Reshaping a nanobody surface against a helical patch on a bacterial response regulator

One glutamate stands out on this site: it is the only acidic residue in a patch that is mostly hydrophobic, with a lysine as its one strongly basic counterpart. The target is a bacterial response regulator, a type of signalling protein usually switched by phosphorylation. Every structure and every ranking here comes from a structure prediction model; nothing has been measured in an assay.

Target sequence: MERQACTRDEKIKQILVVDASLHNSQFLATILALEGYEVTIASCGYTAIAKIEANPPDLVLLDAILPELDGIQVARWIRYNRPNVAVMLMTENNKTATAPYPFGIRGYISKPFNFKTLLAQIESVCQLPTEKLNVGCKQVKG

Starting nanobody: QVQLQESGGGLVQAGGSLRLSCAASGNPDLFRYMGWYRQAPGKEREFVAAINEGGRTNYADSVKGRFTISRDNAKNTVYLQMNSLKPEDTAVYYCASLVNQYWGQGTQVTVSS

Predicted complex (target, then binder):
């Protein structure tokens, strides 16, 4: 097999961090930028949606608690309007929920962040294939 | 526990230079990602520069080419060399441990015209 029509092993490159605390989002974005990711920040759900519409990232790190439009509502919007964008929730709860996550959320990132675990979780996020490759008649949901 | 002690601030004329130091103590895993932030009166705290344990750096556009962040891992110390200082650089500069989202008490830098 010489080459596929699109990259089969695409990695996360662009990340949007959504957190109402500028303090939290700046530190996380700085760490991710130092690890080679392209990172943008949003402090509320409406701004997050506007940025996702303008330049869809590969992954959104999304605080569940946001002013006005909360993180679950943002995840819902992403599921229906930009389904190729991966979402992980950020939470301070150490307990692992076994319940299904709404709107295709890929998992949780615990606060305070364990840096090694955080980067491993980001790298383990299954990237959806490009829309041309995976949204046709044979789309597989992960 | 973690402690961050900034030093090296002061009053300097525009065009001058200052070197800030940040001595860190505590759990070494908390110092893998270090940075400098600053806050001018009436403004939000803003990113200046950061460095990881391997020496990779990142800078705010406003300081690129003028400021250099470096570290001495044996001393757990991070430095910010600030050259070609402008009055707009006047602020309290905070050293930060990025992993635990902690910063020190800050050191004042004042650049007079």

The glutamate is target Glu35. Around it, all in helices, lie target His23, Asn24, Phe27, Thr30, Ile31, Ala33, Leu34, Phe115, Lys116 and Leu119. In the starting pose, binder Tyr33 in CDR1 sits against target Ile31, Leu34, Glu35 and Phe115 and hydrogen-bonds to Glu35. Binder Ala50 and Arg56 in CDR2 rest on target Leu34. Binder Leu98 in CDR3 covers target Phe27, Thr30 and Ile31, while Gln101 and the framework residues Tyr37 and Trp103 also reach Phe27. Framework Phe47 touches Thr30.

1. The first mutant carries two CDR2 mutations, asparagine 52 to serine and asparagine 58 to leucine. It is superior by the score and becomes the best design so far. Both asparagines had only marginal contact with the target. Leu58 now sits firmly against target Ala33, whereas Ser52 stays marginal, near Leu34. Binder Arg56 trades its packing on Leu34 for a hydrogen bond to that residue's backbone. A hydrophobic side chain probably suits Ala33 better than an amide does, though the two mutations are not separated.

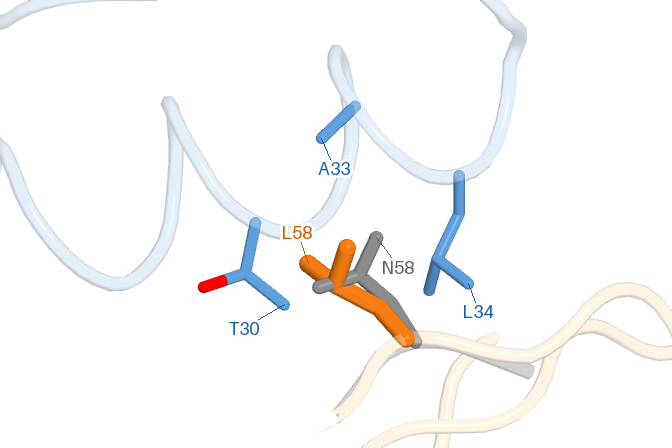
Asparagine 58 to leucine, old side chain gray and new one orange, with target Thr30, Ala33 and Leu34 in blue. In every panel, a dashed line is a polar contact in that particular model; some don't hold up in repeat predictions, and the text doesn't count them.

2. The next mutant combines tyrosine 33 to histidine in CDR1 with arginine 56 to threonine and leucine 58 to valine in CDR2. It is predicted to bind far worse, so the best design so far stays as it was. His33 keeps a hydrogen bond to target Glu35 but loses the packing on Ile31. Arg56 had bonded to the Leu34 backbone and formed a salt bridge with Glu35; Thr56 has only slight contact with Leu34. Val58 still packs, on Ala33 and Leu34. The likeliest cost is the lost positive charge opposite Glu35, but the histidine may contribute.

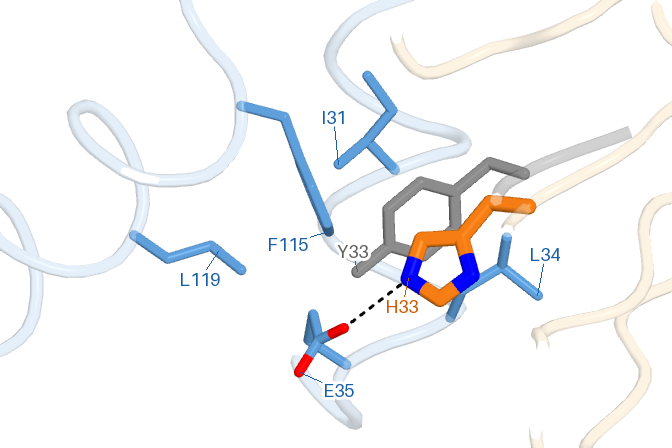
Tyrosine 33 to histidine, with target Ile31, Leu34, Glu35, Phe115 and Leu119.

3. This mutant has aspartate 29 to histidine in CDR1, isoleucine 51 to serine in CDR2 and valine 99 to proline in CDR3. It underperforms in silico and is not carried forward. Asp29 had no steady contact, and His29 only grazes target Phe115. Position 51 stays marginal beside Leu34. Pro99 actually gains packing, on target Ile31, Phe113 and Phe115, and Arg56 regains packing on Leu34. The contacts therefore do not explain the loss.

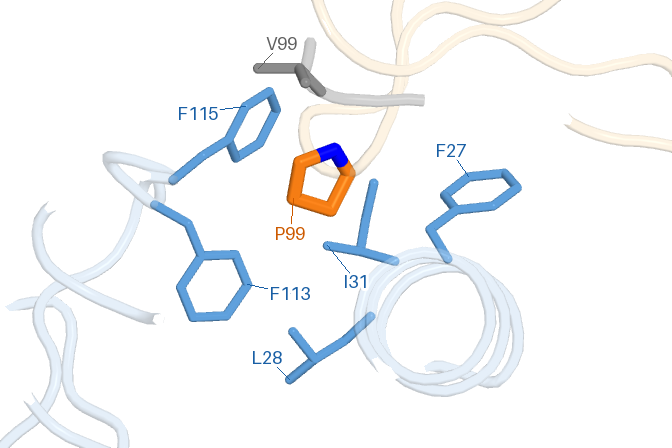
Valine 99 to proline, with target Phe27, Leu28, Ile31, Phe113 and Phe115.

4. Here aspartate 29 becomes valine and tyrosine 33 phenylalanine, both in CDR1, and leucine 98 in CDR3 becomes isoleucine. Predicted binding is far weaker, and the best design so far is kept. Phe33 holds all the packing of the tyrosine but not the hydrogen bond to target Glu35, since it has no hydroxyl. Ile98 still covers target Phe27 and Ile31 but gives up Thr30. Val29 finds no steady contact. Losing the polar partner for Glu35 is a plausible cause, not an isolated one.

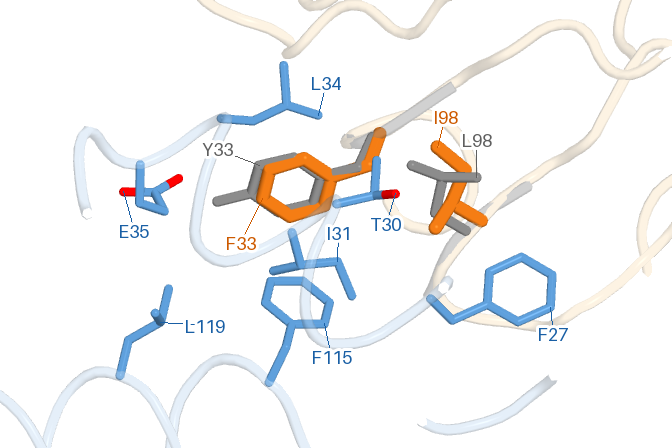
Tyrosine 33 to phenylalanine and leucine 98 to isoleucine, with target Phe27, Thr30, Ile31, Leu34, Glu35, Phe115 and Leu119.

5. Four mutations come together: tyrosine 33 to phenylalanine in CDR1, and isoleucine 51 to threonine, serine 52 to glutamine and leucine 58 to tyrosine in CDR2. The mutant is inferior by the score and is dropped. CDR2 gains contact: Gln52 packs on target Leu34 and bonds to its backbone, and Tyr58 spreads over Thr30, Ala33 and Leu34. But Phe33 again lacks the bond to Glu35, while binder Tyr37 and Leu98 both lose target Phe27. New polar contacts at the rim apparently do not repay losses at the centre.

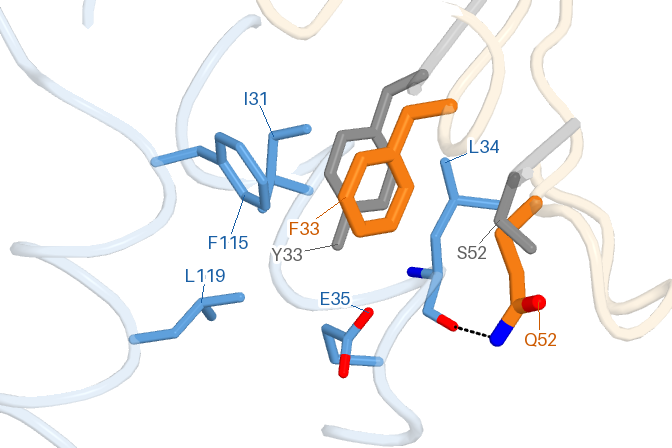
Tyrosine 33 to phenylalanine and serine 52 to glutamine, with target Ile31, Leu34, Glu35, Phe115 and Leu119.

6. This mutant changes aspartate 29 to glutamine and tyrosine 33 to arginine in CDR1, and alanine 50 to tyrosine in CDR2. It is predicted to bind far worse, leaving the best design so far in place. The model no longer settles on a trustworthy arrangement, so no new contacts can be read. What is at stake is Tyr33's broad contact and the small Ala50 resting on target Leu34. A bulky tyrosine at 50 may simply lack room, though arginine 33 could be equally to blame.

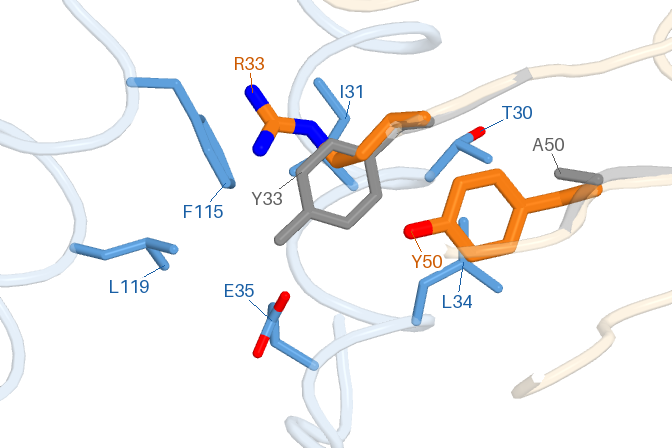
Tyrosine 33 to arginine and alanine 50 to tyrosine, laid onto the earlier design's pose, with target Thr30, Ile31, Leu34, Glu35, Phe115 and Leu119.

7. Three mutations fall in CDR1, phenylalanine 31 to isoleucine, arginine 32 to tyrosine and methionine 34 to isoleucine, and one in CDR3, glutamine 101 to histidine. This mutant outperforms the best design so far in silico and replaces it. Positions 31 and 34 have no steady target contact before or after, and position 32 stays marginal near target Lys116. The visible change is at 101: glutamine packed on target Phe27 alone, whereas His101 packs on Phe27 and Asn24 and hydrogen-bonds to Asn24. An aromatic yet polar ring plausibly suits that mixed pair, but the other three mutations may also help.

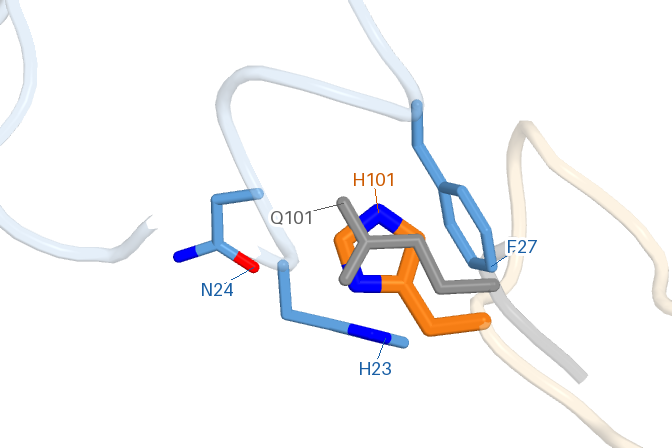
Glutamine 101 to histidine, with target His23, Asn24 and Phe27.

8. The mutations are arginine 56 to tryptophan in CDR2, and serine 97 to tyrosine and valine 99 to methionine in CDR3. Predicted binding is far weaker, and the mutant is set aside. No reliable pose emerges. Before the change, Arg56 bridged to target Glu35 and bonded to the Leu34 backbone, Val99 packed on Phe115, and Ser97 lay lightly against Phe27. Tryptophan carries no charge to offer Glu35, which probably hurts, though two larger CDR3 side chains arrive with it.

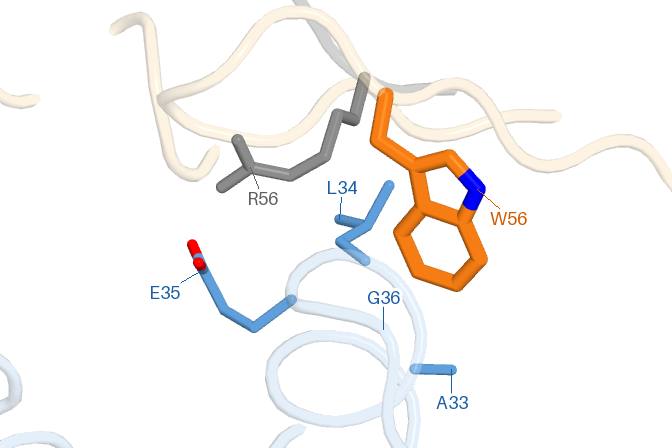
Arginine 56 to tryptophan, laid onto the earlier design's pose, with target Ala33, Leu34, Glu35 and Gly36.

9. Only two mutations are made here, tyrosine 33 to phenylalanine in CDR1 and leucine 98 to isoleucine in CDR3. The mutant is far inferior by the score, and the best design so far stands. Phe33 packs on target Ile31, Leu34, Glu35 and Phe115 but cannot replace the tyrosine's hydrogen bond to Glu35. Ile98 loses Thr30. A new salt bridge between binder Asp29 and target Lys116 does not rescue the pair. The missing hydroxyl is again the simplest inference, with a share for position 98 still possible.

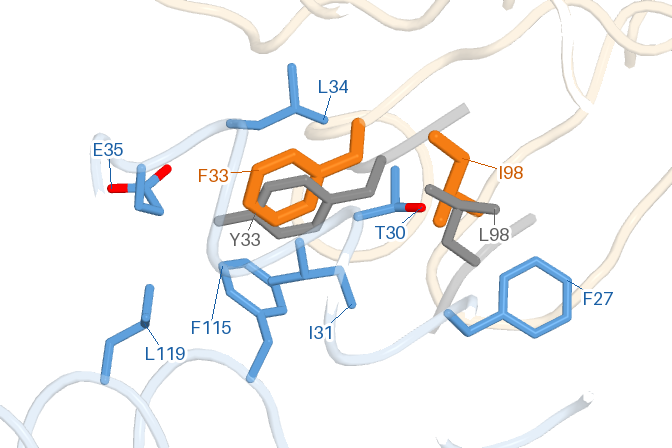
Tyrosine 33 to phenylalanine and leucine 98 to isoleucine, with target Phe27, Thr30, Ile31, Leu34, Glu35, Phe115 and Leu119.

10. Tyrosine 32 in CDR1 returns to arginine and serine 52 in CDR2 to asparagine, while in CDR3 serine 97 becomes threonine and leucine 98 valine. This mutant underperforms in silico and is not kept. Asn52 bonds to the target Leu34 backbone, and Asp29 bridges to Lys116. Against that, Val98 holds only Thr30 and Ile31, and binder Tyr37, His101 and Trp103 all lose Phe27 as well. Valine's smaller side chain may leave Phe27 poorly covered, but the other mutations cloud the picture.

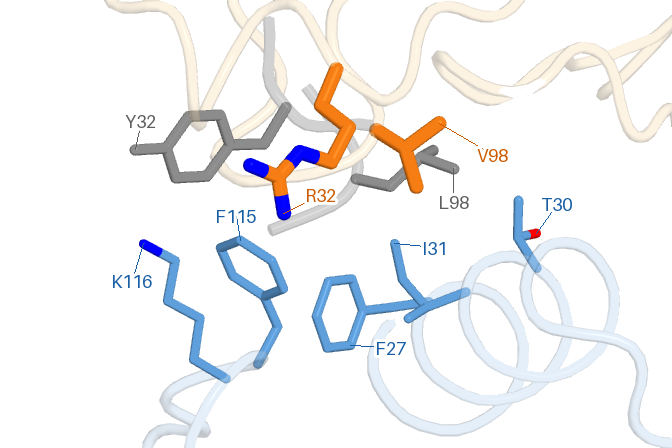
Leucine 98 to valine and tyrosine 32 to arginine, with target Phe27, Thr30, Ile31, Phe115 and Lys116.

11. This mutant joins tyrosine 33 to tryptophan in CDR1, isoleucine 51 to valine in CDR2, and leucine 98 to valine and valine 99 to serine in CDR3. It is predicted to bind far worse, so nothing is carried forward. The predicted placement is too uncertain to interpret. The mutations disturb Tyr33's bond to target Glu35, Leu98's cover of Phe27, Thr30 and Ile31, and Val99's packing on Phe115. Trimming two hydrophobic CDR3 side chains probably weakens the centre, but tryptophan 33 cannot be ruled out.

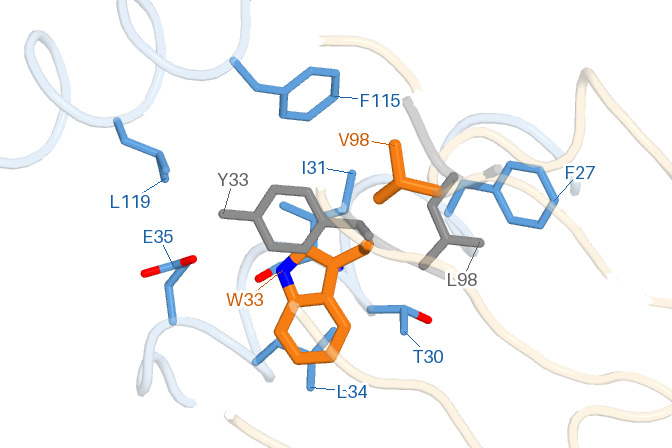
Tyrosine 33 to tryptophan and leucine 98 to valine, laid onto the earlier design's pose, with target Phe27, Thr30, Ile31, Leu34, Glu35, Phe115 and Leu119.

12. The CDR1 mutations are tyrosine 32 to arginine and tyrosine 33 to leucine; those in CDR2 are arginine 56 to leucine and threonine 57 to aspartate. Predicted binding is far weaker, and the best design so far remains. Again the model offers no dependable pose. Tyr33 and Arg56 were the two side chains making polar contacts with target Glu35, and leucine can supply neither a hydrogen bond nor a charge. Leaving that acid unanswered is a likely cause, although all four mutations act together.

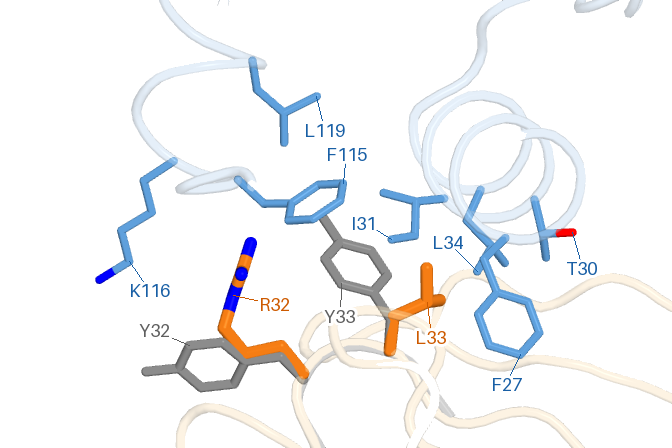
Tyrosine 33 to leucine and tyrosine 32 to arginine, laid onto the earlier design's pose, with target Phe27, Thr30, Ile31, Leu34, Phe115, Lys116 and Leu119.

13. Two mutations are tested, serine 52 to tyrosine in CDR2 and valine 99 to methionine in CDR3. The mutant is far inferior by the score and is discarded. Its pose cannot be trusted. Ser52 had only light contact with target Leu34 and Glu35, while Val99 packed on Phe115. Both replacements are larger, so crowding is a reasonable guess, but which one matters is unresolved.

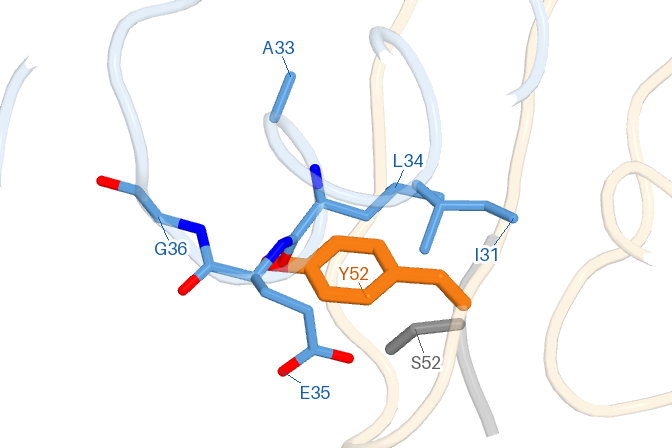
Serine 52 to tyrosine, laid onto the earlier design's pose, with target Ile31, Ala33, Leu34, Glu35 and Gly36.

14. In CDR2, isoleucine 51 becomes histidine, serine 52 tyrosine and leucine 58 asparagine; in CDR3, leucine 98 becomes tyrosine. This mutant badly underperforms in silico, and the best design so far is unchanged. The interface is not predicted with any confidence. Leu58 had packed on target Ala33 and Leu34, and Leu98 on Phe27, Thr30 and Ile31. Replacing both with more polar side chains probably costs hydrophobic contact, though the bulk added at 52 may matter too.

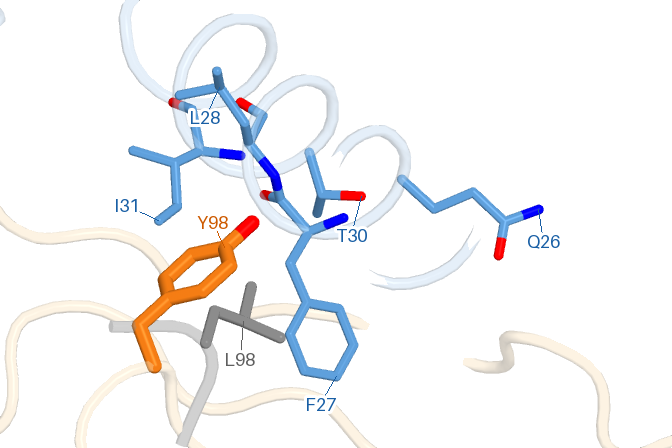
Leucine 98 to tyrosine, laid onto the earlier design's pose, with target Gln26, Phe27, Leu28, Thr30 and Ile31.

15. Tyrosine 32 to leucine and tyrosine 33 to phenylalanine in CDR1 are joined by leucine 98 to isoleucine in CDR3. Predicted binding is far weaker, and the mutant is rejected. The last two mutations are the pair from mutant 9, which still gave a readable pose; with Leu32 added, none can be relied on. Losing the Tyr33 hydroxyl, which met target Glu35, remains the likeliest shared fault. What Leu32 adds to the damage is unclear.

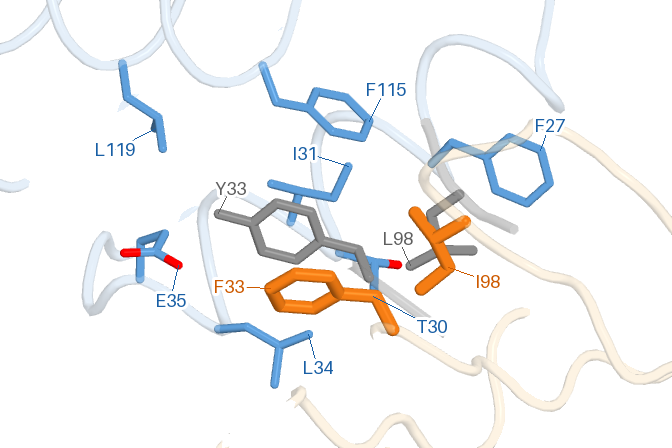
Tyrosine 33 to phenylalanine and leucine 98 to isoleucine, with target Phe27, Thr30, Ile31, Leu34, Glu35, Phe115 and Leu119.

16. The mutations are leucine 30 to aspartate in CDR1, glutamate 53 to arginine in CDR2 and asparagine 100 to serine in CDR3. The mutant is predicted to bind better and becomes the best design so far. None of the three positions has a steady target contact before or after. Elsewhere, binder Asp29 now packs on target Phe115 and bridges to Lys116, and Phe47 regains Thr30. The benefit must be indirect, and the contacts do not show which mutation brings it. The Asp29 bridge also appeared in mutants 9 and 10, so it is not sufficient alone.

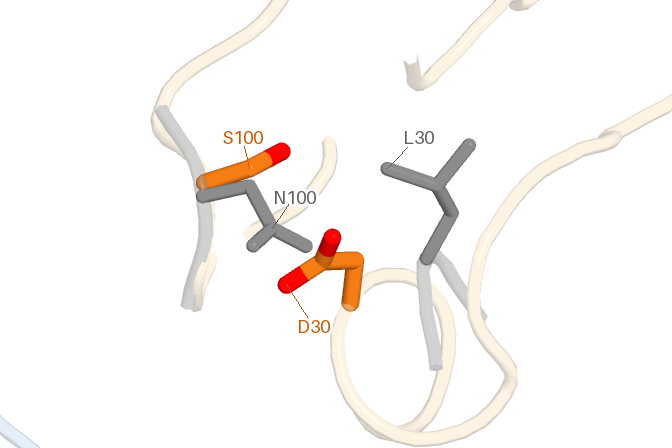
Leucine 30 to aspartate and asparagine 100 to serine, with no target residue close enough to be drawn.

17. Three CDR2 mutations, alanine 50 to tryptophan, arginine 56 to phenylalanine and leucine 58 to tyrosine, accompany leucine 98 to asparagine in CDR3. The mutant is predicted to bind far worse, and the best design so far is retained. No pose is credible enough to read. The mutations touch the small contact on target Leu34, the salt bridge to Glu35, and the hydrophobic cover over Phe27, Thr30, Ile31 and Ala33. Phenylalanine 56 cannot pair with Glu35's charge, a probable but not isolated cause.

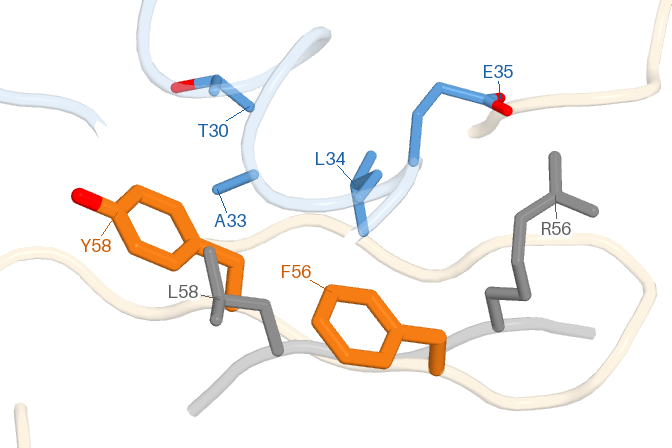
Leucine 58 to tyrosine and arginine 56 to phenylalanine, with target Thr30, Ala33, Leu34 and Glu35.

The overall best is mutant 16, which ranks far above the starting nanobody and has a confidently predicted interface.

Final nanobody: QVQLQESGGGLVQAGGSLRLSCAASGNPDDIYYIGWYRQAPGKEREFVAAISRGGRTLYADSVKGRFTISRDNAKNTVYLQMNSLKPEDTAVYYCASLVSHYWGQGTQVTVSS

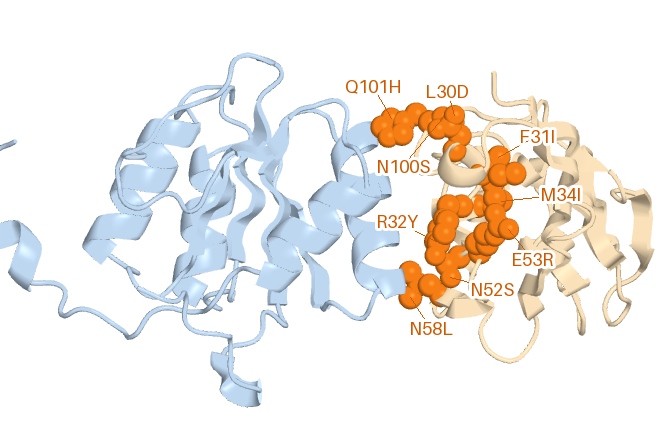
The whole final complex, target pale blue and binder pale orange, with side chains that differ from the start shown as orange spheres.

What this target wants, as far as the predictions favor anything, is a hydrophobic centre with polar contacts placed precisely around it. Binder position 33 favors tyrosine, which offers both a ring for target Ile31, Leu34 and Phe115 and a hydrogen bond to Glu35. Histidine, phenylalanine, arginine, tryptophan and leucine there all appear in losing mutants, though never alone. Position 56 favors arginine, whose charge answers Glu35; threonine, tryptophan, leucine and phenylalanine all coincide with large losses.

Position 98 favors leucine over target Phe27, Thr30 and Ile31. Isoleucine, valine, tyrosine and asparagine all accompany weaker predictions. Leucine at 58 suits Ala33 and Leu34, and histidine at 101 looks useful beside His23, Asn24 and Phe27, with the caution that each arrived in company. Position 50 seems to want something small, since tyrosine and tryptophan both coincide with an unreliable pose. Serine at 52 and valine at 99 are also best left alone on present evidence. Asp29 can pair with Lys116, but that bridge does not make up for damage elsewhere.

The main things to avoid are removing the partners of Glu35, thinning the cover over Phe27, and forcing bulk in beside Leu34. Mutations away from the contacts deserve attention too, because a set of them accompanies the last gain. Single mutations at 33, 98 and 101 would most usefully settle what these combinations leave open.